# A nanobody on the helical face of FliS

The nanobody covered the end of a helix in the flagellar protein FliS, where small and aliphatic residues lay among charged ones, together with a neighbouring helix and the C-terminal tail. All structures and binding effects described here were computed, not measured.

Target sequence: MSFAHNQAMSAYRTAAAQVPPNVAVVKLYDLAIRSIRLAIVSLGEGKVEDTYIAVNKACQVLRGLTSNLRFSPDNDMADTLKSTYVANMIALHTAFGKPDAARRYAQIAEGLLELRNAWADIAGMPRAKSLLQRSTSNAVRTPL

Starting nanobody: EVQLVESGGGLVQAGGSLRLSCVASGIDVEDLWLAWYRQPPGNERDWVATILDDEIRLADSVKGRFTVSRDNAKNTLYLQMNSLEPEDTATYYCWDFVRNIWGQGTLVTVSS

A model of the two together, with the target as the first chain:
């Protein structure tokens, strides 16, 4: 069992013990998204090993989210979330080392952010802004 | 369309200072994850500095001499270069490393 996997599981257990379950889920999404952000930063600085470490951290958080799902025969929410988390872990690994890895990581992070914000709405938490567009407007950029 | 345009390069004597500008269009500069890179004559591009979410990161070779700032009203990222050395001679680029968009570059020549 890897050190980073143990860290992800510990963070989840701590959050679940101290806050309502929906808040804990949002915090774990934030951890995964922060790890992907670090991968993008490391890529932009040419730091290949740091990129790999950050990608693995994100995958470990997603694995932790997957392993704590509660399945119900009355709805398929947990099945859908499991499929999503697995697909994102595959997408993260597949992107590593590719020429467009930063763009792929950003797209994965934006998708997770959409899910994070849906959980945040349920939990009564504020929505987080886009990684790629932090302004609230697509208004015309004024030329200098 | 997102574009990045560098300016402010020129000839400067060792020990001098220059401020480079990277003007963004098509997107707010505060929404960009930008890096400064430099390419010395005949060599590969080297990372110099990064700015994201107001966090600034600098290569060890320029720490204490270079700083980065952003002016959102002018949609511009700045690289302030102090205590310039001949080894800083390079074409300097700004790079949106998420969208993989490079500026055209601005040449900095530091004479001894």
């Amino acid at each position: 069992m890897s050190f980073a996997h143990n860290q992800a599981m510990s963070a989840y257990r701590t959050a679940a013990a101290q806050v309502p379950p929906n808040v804990a889920v949002v915090k774990l999404y934030d951890l995964a998204i922060r790890s992907i952000r670090l991968a993008i930063v490391s890529l932009g600085e040419g730091k290949v090993e740091d990129t790999y470490i950050a990608v693995n951290k994100a995958c470990q958080v997603l694995r932790g989210l997957t392993s704590n799902l509660r399945f119900s025969p009355d709805n398929d929410m947990a099945d859908t979330l499991k499929s999503t988390y697995v697909a994102n872990m595959i997408a993260l690994h597949t992107a590593f080392g590719k020429p467009d890895a930063a763009r792929r990581y950003a797209q994965i992070a934006e998708g997770l952010l959409e899910l994070r914000n849906a959980w945040a709405d349920i939990a009564g938490m504020p929505r987080a802004k886009s990684l790629l567009q932090r302004s609230t407007s697509n208004a015309v950029r004024t030329p200098l | 369309e997102v574009q990045l345009v560098e300016s402010g390069g020129g000839l400067v004597q060792a020990g001098g200072s220059l401020r480079l500008s990277c003007v963004a269009s098509g997107i707010d500069v505060e929404d960009l994850w930008l890096a400064w890179y430099r390419q010395p004559p005949g060599n590969e591009r080297d990372w110099v500095a990064t700015i994201l979410d107001d966090e600034i990161r600098l290569a060890d070779s320029v720490k204490g001499r270079f700083t980065v700032s952003r002016d959102n009203a002018k949609n511009t990222l700045y690289l302030q270069m102090n205590s310039l050395e001949p080894e800083d001679t390079a074409t300097y680029y700004c790079w949106d490393f998420v969208r993989n968009i490079w500026g055209q570059g601005t040449l900095v020549t530091v004479s001894s």

Residues are numbered sequentially along each chain, not by an antibody scheme. Each step mutated the parent, meaning the best nanobody up to that point.

## The binding loops across the helix

In step 1, the Asp28→Glu, Trp33→Tyr variant was predicted to bind about as strongly as the parent, which was retained. Tyr33 preserved the tryptophan's contacts with the target's Arg37, Ile40 and Val41 and added a hydrogen bond to Arg37. Glu28 exchanged a hydrogen bond to the target's Ser135 for a salt bridge to Lys129. The binder shifted and its Asp31 lost hydrogen bonds to the tail, so gains and losses may have cancelled.

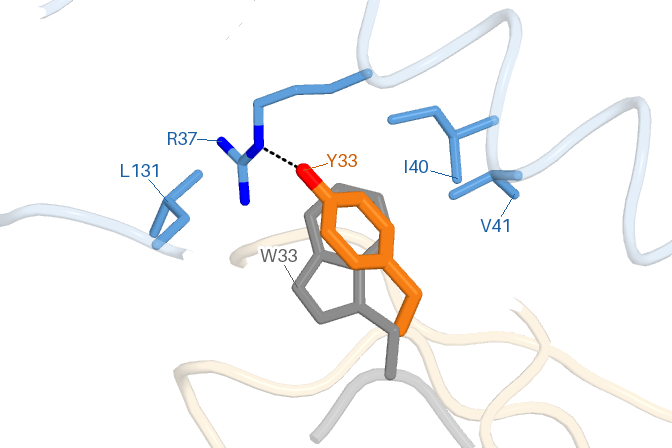
Trp33→Tyr beside the target's Arg37, Ile40 and Val41, with the old side chain gray, the new one orange and target residues blue. Dashes in these pictures mark polar contacts in a single prediction; the description keeps to bonds found in a majority of the models.

With Trp33→Met and Thr50→Tyr in step 2, the parent remained by far the better predicted binder. No reliable binding arrangement emerged. Methionine removed a flat ring from the helix, and tyrosine put a bulky one where threonine had hydrogen-bonded to the target's Glu45; either could have been responsible.

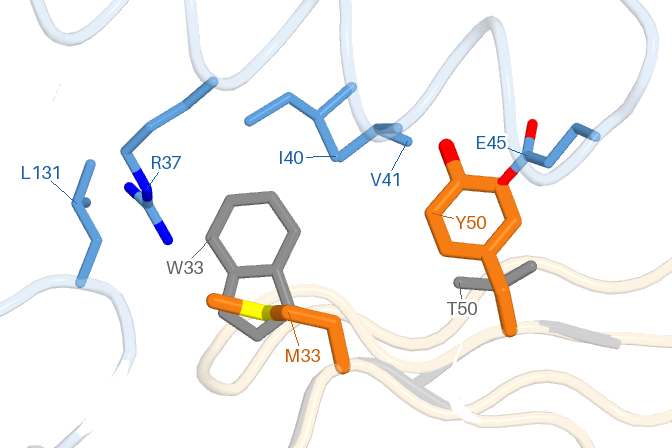
Trp33→Met and Thr50→Tyr laid onto the parent's pose, near the target's Arg37, Ile40, Val41 and Glu45.

Phe97→Leu, in step 3, gave a comparable binder in the model and was not adopted. Leucine still touched the target's Gly44 but no longer Ile40. As the pose moved, the binder's Val98 reached the target's Ala106, and hydrogen bonds to Ser135 disappeared. A ring seemed dispensable at position 97.

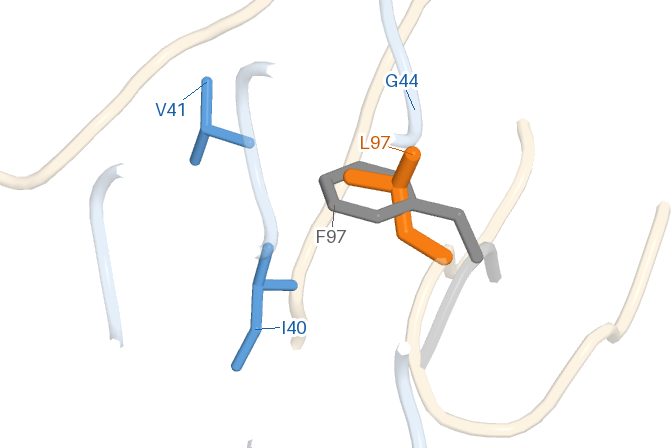
Phe97→Leu with the target's Ile40, Val41 and Gly44.

In step 4, Arg57→Asp made predicted binding far weaker and was discarded. Arginine had lain against the target's Val41 and Glu45, forming a salt bridge with the latter, whereas the variant could not be placed with confidence. Aspartate presumably lacked the reach and brought a repelling charge toward Glu45.

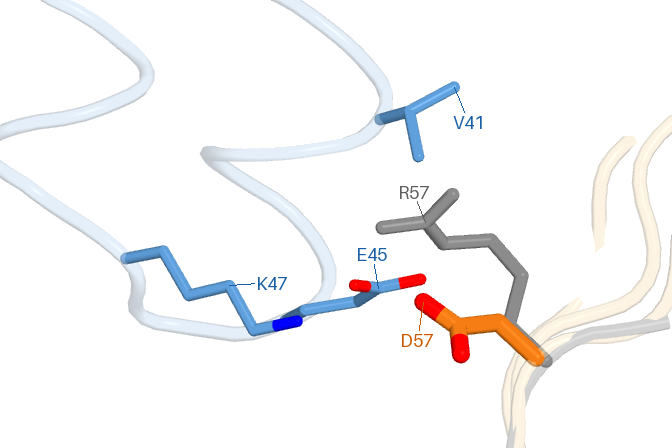
Arg57→Asp laid onto the parent's pose, beside the target's Val41, Glu45 and Lys47.

Step 5 combined Asp31→Ser with Phe97→Ile, and the pair was classed as enhancing predicted affinity. It became the parent. Ser31 only grazed the target's tail, where aspartate had hydrogen-bonded to Arg134 and Ser135, and Ile97 touched Gly44 without Ile40. In the shifted pose, the binder's Asp53 lost its salt bridge to Arg134, while its Val98 met the target's Ala106 and its Asn100 bonded to the backbone of Pro99. Better seating of CDR3 may have outweighed the loosened tail, but neither mutation could be credited alone.

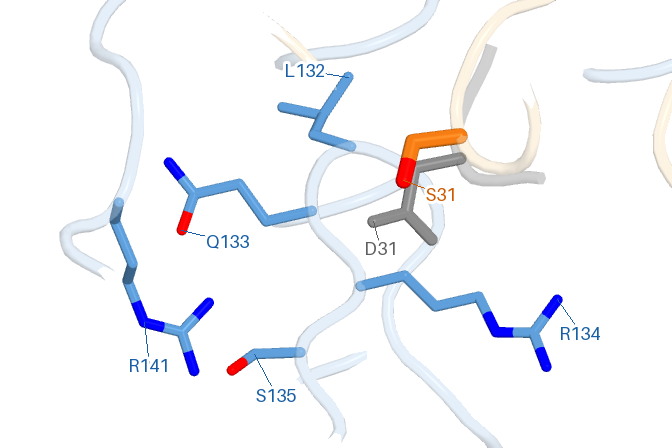
Asp31→Ser beside the target's Gln133, Arg134 and Ser135.

## Around the end of the helix

The Arg57→Lys variant of step 6 was expected to bind far less strongly and was dropped. Although lysine kept the positive charge, no dependable pose was found. Charge alone therefore seemed insufficient: arginine's longer reach and flat guanidinium group may have let it cover the target's Val41 while pairing with Glu45.

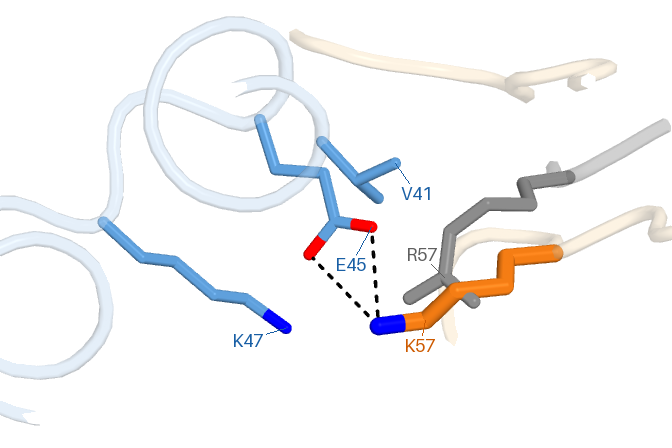
Arg57→Lys with the target's Val41, Glu45 and Lys47.

After Trp95→Met in step 7, the parent was still much the better binder by prediction. The variant's placement was uncertain. Tryptophan had rested on the target's Gly44, and because glycine leaves the backbone exposed, a broad, rigid ring probably covered it better than a flexible chain could.

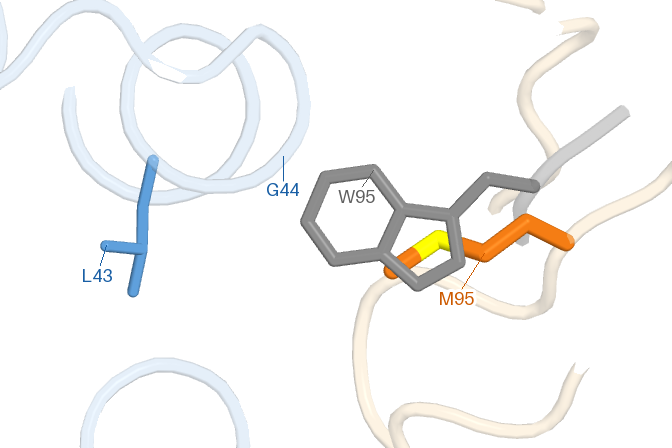
Trp95→Met beside the target's Leu43 and Gly44.

Step 8, Ile97→Leu with Val98→Leu, yielded a binder computed to be on a par with the parent, which stayed. Leu97 kept the contact with the target's Gly44. Leu98 moved to the target's Ala102, giving up valine's contact with Ala106 and its backbone hydrogen bond with Arg103. This patch apparently accepted more than one aliphatic arrangement.

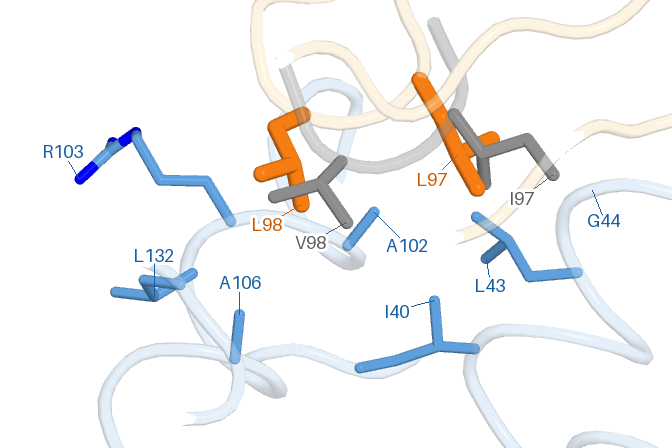
Ile97→Leu and Val98→Leu among the target's Ile40, Gly44, Ala102, Arg103 and Ala106.

## CDR1 and CDR2 beside the helix

In step 9, Trp33→Phe made predicted binding far stronger, and this variant became the parent. Phenylalanine touched the same target residues, Arg37 and Ile40, as tryptophan had in the outgoing parent, so local contacts did not explain the gain. The smaller ring may have let the whole binder settle differently. Its Ile27 now met the target's Gln133, its Glu30 formed a salt bridge with Lys129, and its Trp47 reached Lys47, although CDR3 lost hydrogen bonds to the backbone of Arg103 and Pro99.

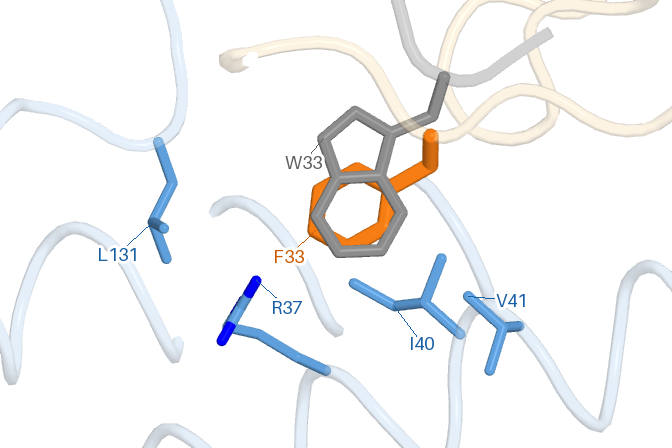
Trp33→Phe with the target's Arg37, Ile40 and Val41.

Asp28→Asn with Arg57→Phe, in step 10, was classed as strongly reducing predicted affinity and was rejected. No trustworthy complex emerged. Asp28 had only brushed the target's Gln133, whereas phenylalanine could not replace arginine's salt bridge to Glu45. The result agreed with the earlier losses at position 57, though the mutations were not separated.

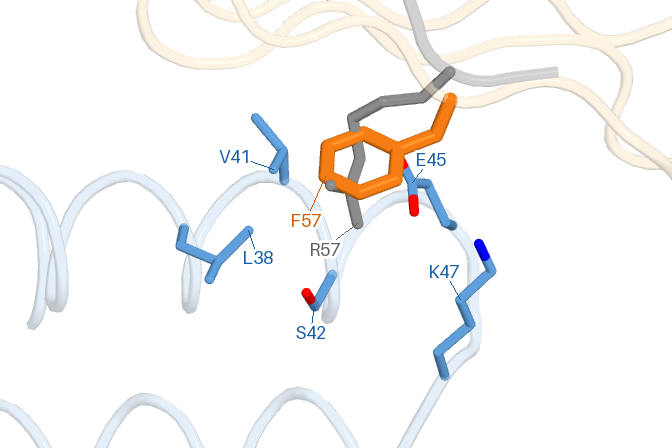
Arg57→Phe laid onto the parent's pose, near the target's Val41, Glu45 and Lys47.

The Thr50→Ile, Leu52→Asn variant of step 11 probably bound less strongly, according to the model, and was set aside. Isoleucine extended its contacts to the target's Gly44 but lacked the hydroxyl that had bonded to Glu45. Asparagine scarcely reached the surface that leucine had covered on the target's Arg37, Leu38 and Val41. Swapping the polar and nonpolar character of these neighbours plausibly mismatched one or both.

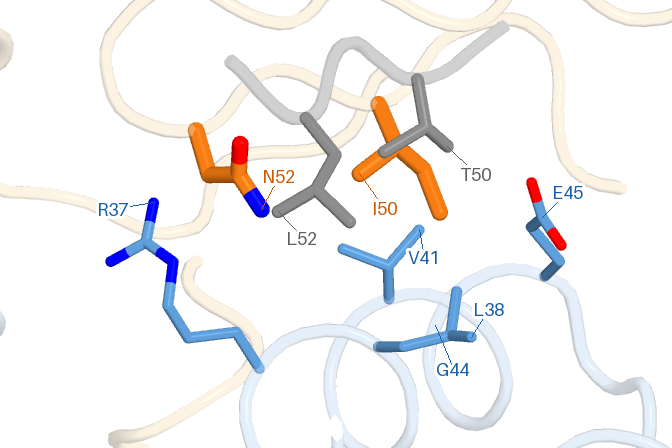
Thr50→Ile and Leu52→Asn against the target's Arg37, Leu38, Val41, Gly44 and Glu45.

## The margins of the interface

With Val98→Asp in step 12, the parent kept a wide lead in predicted binding. The variant found no convincing position on the target. Valine had lain against the target's Ile40 and Ala106, where a carboxylate would probably have shed water with little compensation.

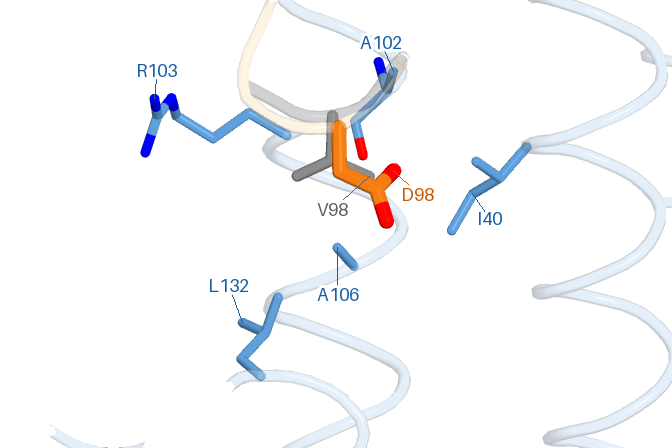
Val98→Asp laid onto the parent's pose, near the target's Ile40, Arg103 and Ala106.

Gly26→Ser, in step 13, produced a binder modelled as comparable, leaving the parent in place. Glycine had hardly reached the target's Gln133; Ser26 made a backbone hydrogen bond with Ser135, and the binder's Ser31 bonded to the backbone of Ser130. Such exposed bonds may merely have replaced bonds to water.

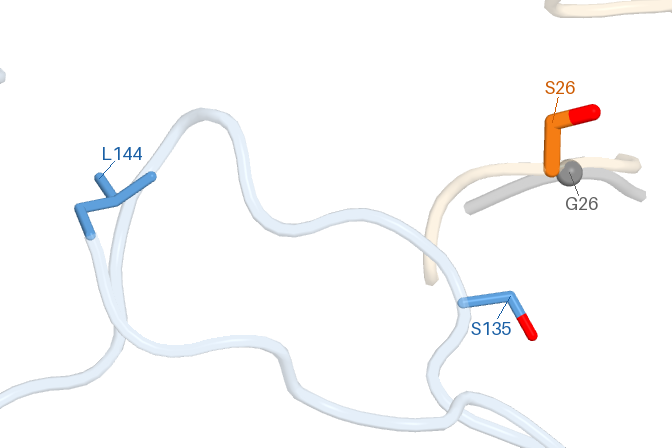
Gly26→Ser with the target's Ser135 and Leu144.

In step 14, Ile27→Ser made no real difference to predicted binding and was not retained. Nonpolar contact with the target's Gln133 gave way to a hydrogen bond to its backbone, and the binder's Ile97 gained contact with Ile40. Either chemistry appeared acceptable beside the tail.

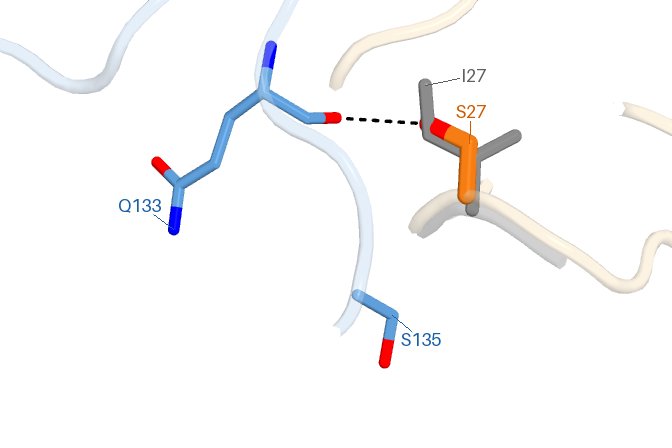
Ile27→Ser beside the target's Gln133 and Ser135.

Step 15 paired Ile27→Ser with Glu30→Gln and was classed as neutral for predicted affinity, so the parent stood. Ser27 again bonded to the backbone of the target's Gln133, while Gln30 lost the salt bridge to Lys129. Since the serine alone had been neutral, that bridge seemed to contribute little.

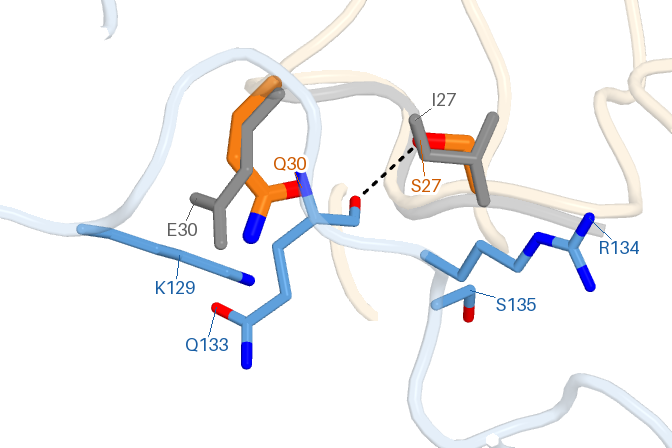
Ile27→Ser and Glu30→Gln near the target's Lys129, Gln133 and Ser135.

The Asp28→Asn, Ile97→Met variant of step 16 was predicted to bind less strongly and was not kept. Position 28 stayed at the fringe of the target's Gln133. Methionine added contact with the target's Val41 to that with Gly44, but the binder's Val98 lost Ile40. The longer chain may have disturbed its neighbour, although an effect of Asn28 could not be excluded.

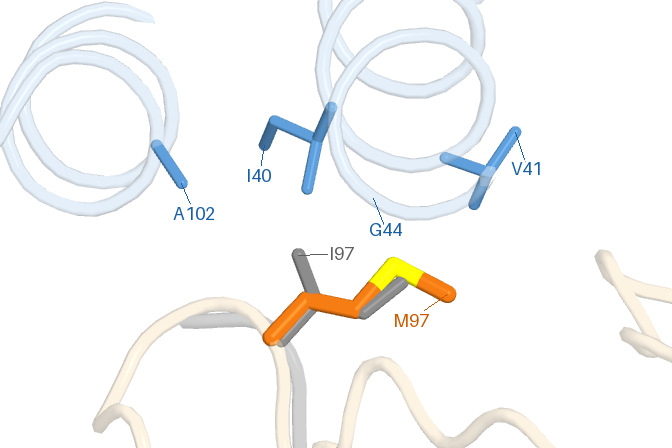
Ile97→Met with the target's Ile40, Val41, Gly44 and Ala102.

## What the FliS surface favored

The best design was the parent from step 9, carrying Asp31→Ser, Trp33→Phe and Phe97→Ile. It was predicted to bind far better than the starting nanobody, with a confidently modelled interface.

Final nanobody: EVQLVESGGGLVQAGGSLRLSCVASGIDVESLFLAWYRQPPGNERDWVATILDDEIRLADSVKGRFTVSRDNAKNTLYLQMNSLEPEDTATYYCWDIVRNIWGQGTLVTVSS

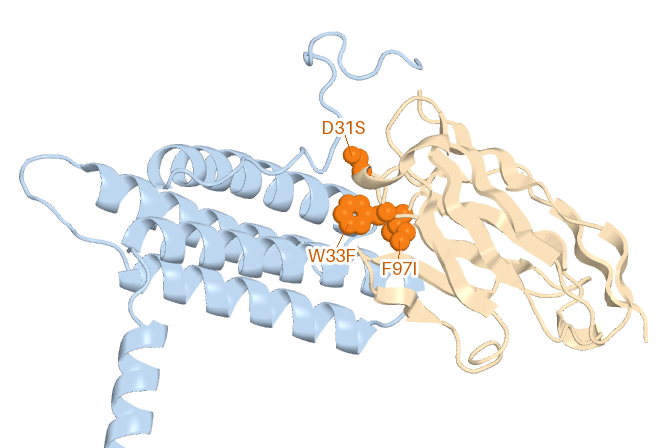
The final complex, with the target pale blue, the binder pale orange and side chains that differ from the start as orange spheres.

The predictions favored a binder centred on the target's helix from Arg37 to Glu45. They preferred phenylalanine at binder position 33 against Arg37 and Ile40, tryptophan at 95 over Gly44, and arginine at 57 across Val41 and Glu45. Branched aliphatic side chains suited 97 and 98, near the target's Gly44, Ile40 and Ala106. A small hydroxyl-bearing residue at 50 and a hydrophobic one at 52 were favored together. The binder's Asp53, paired with Arg37, and its framework Tyr37 and Trp47 also met the target but were never varied.

The predictions argued against replacing the binder's Arg57, even with lysine, exchanging its Trp95 for a flexible chain, or putting a negative charge at 98. Binder positions 26, 27 and 30 tolerated change, and extra polar contacts with the target's tail brought no clear predicted benefit.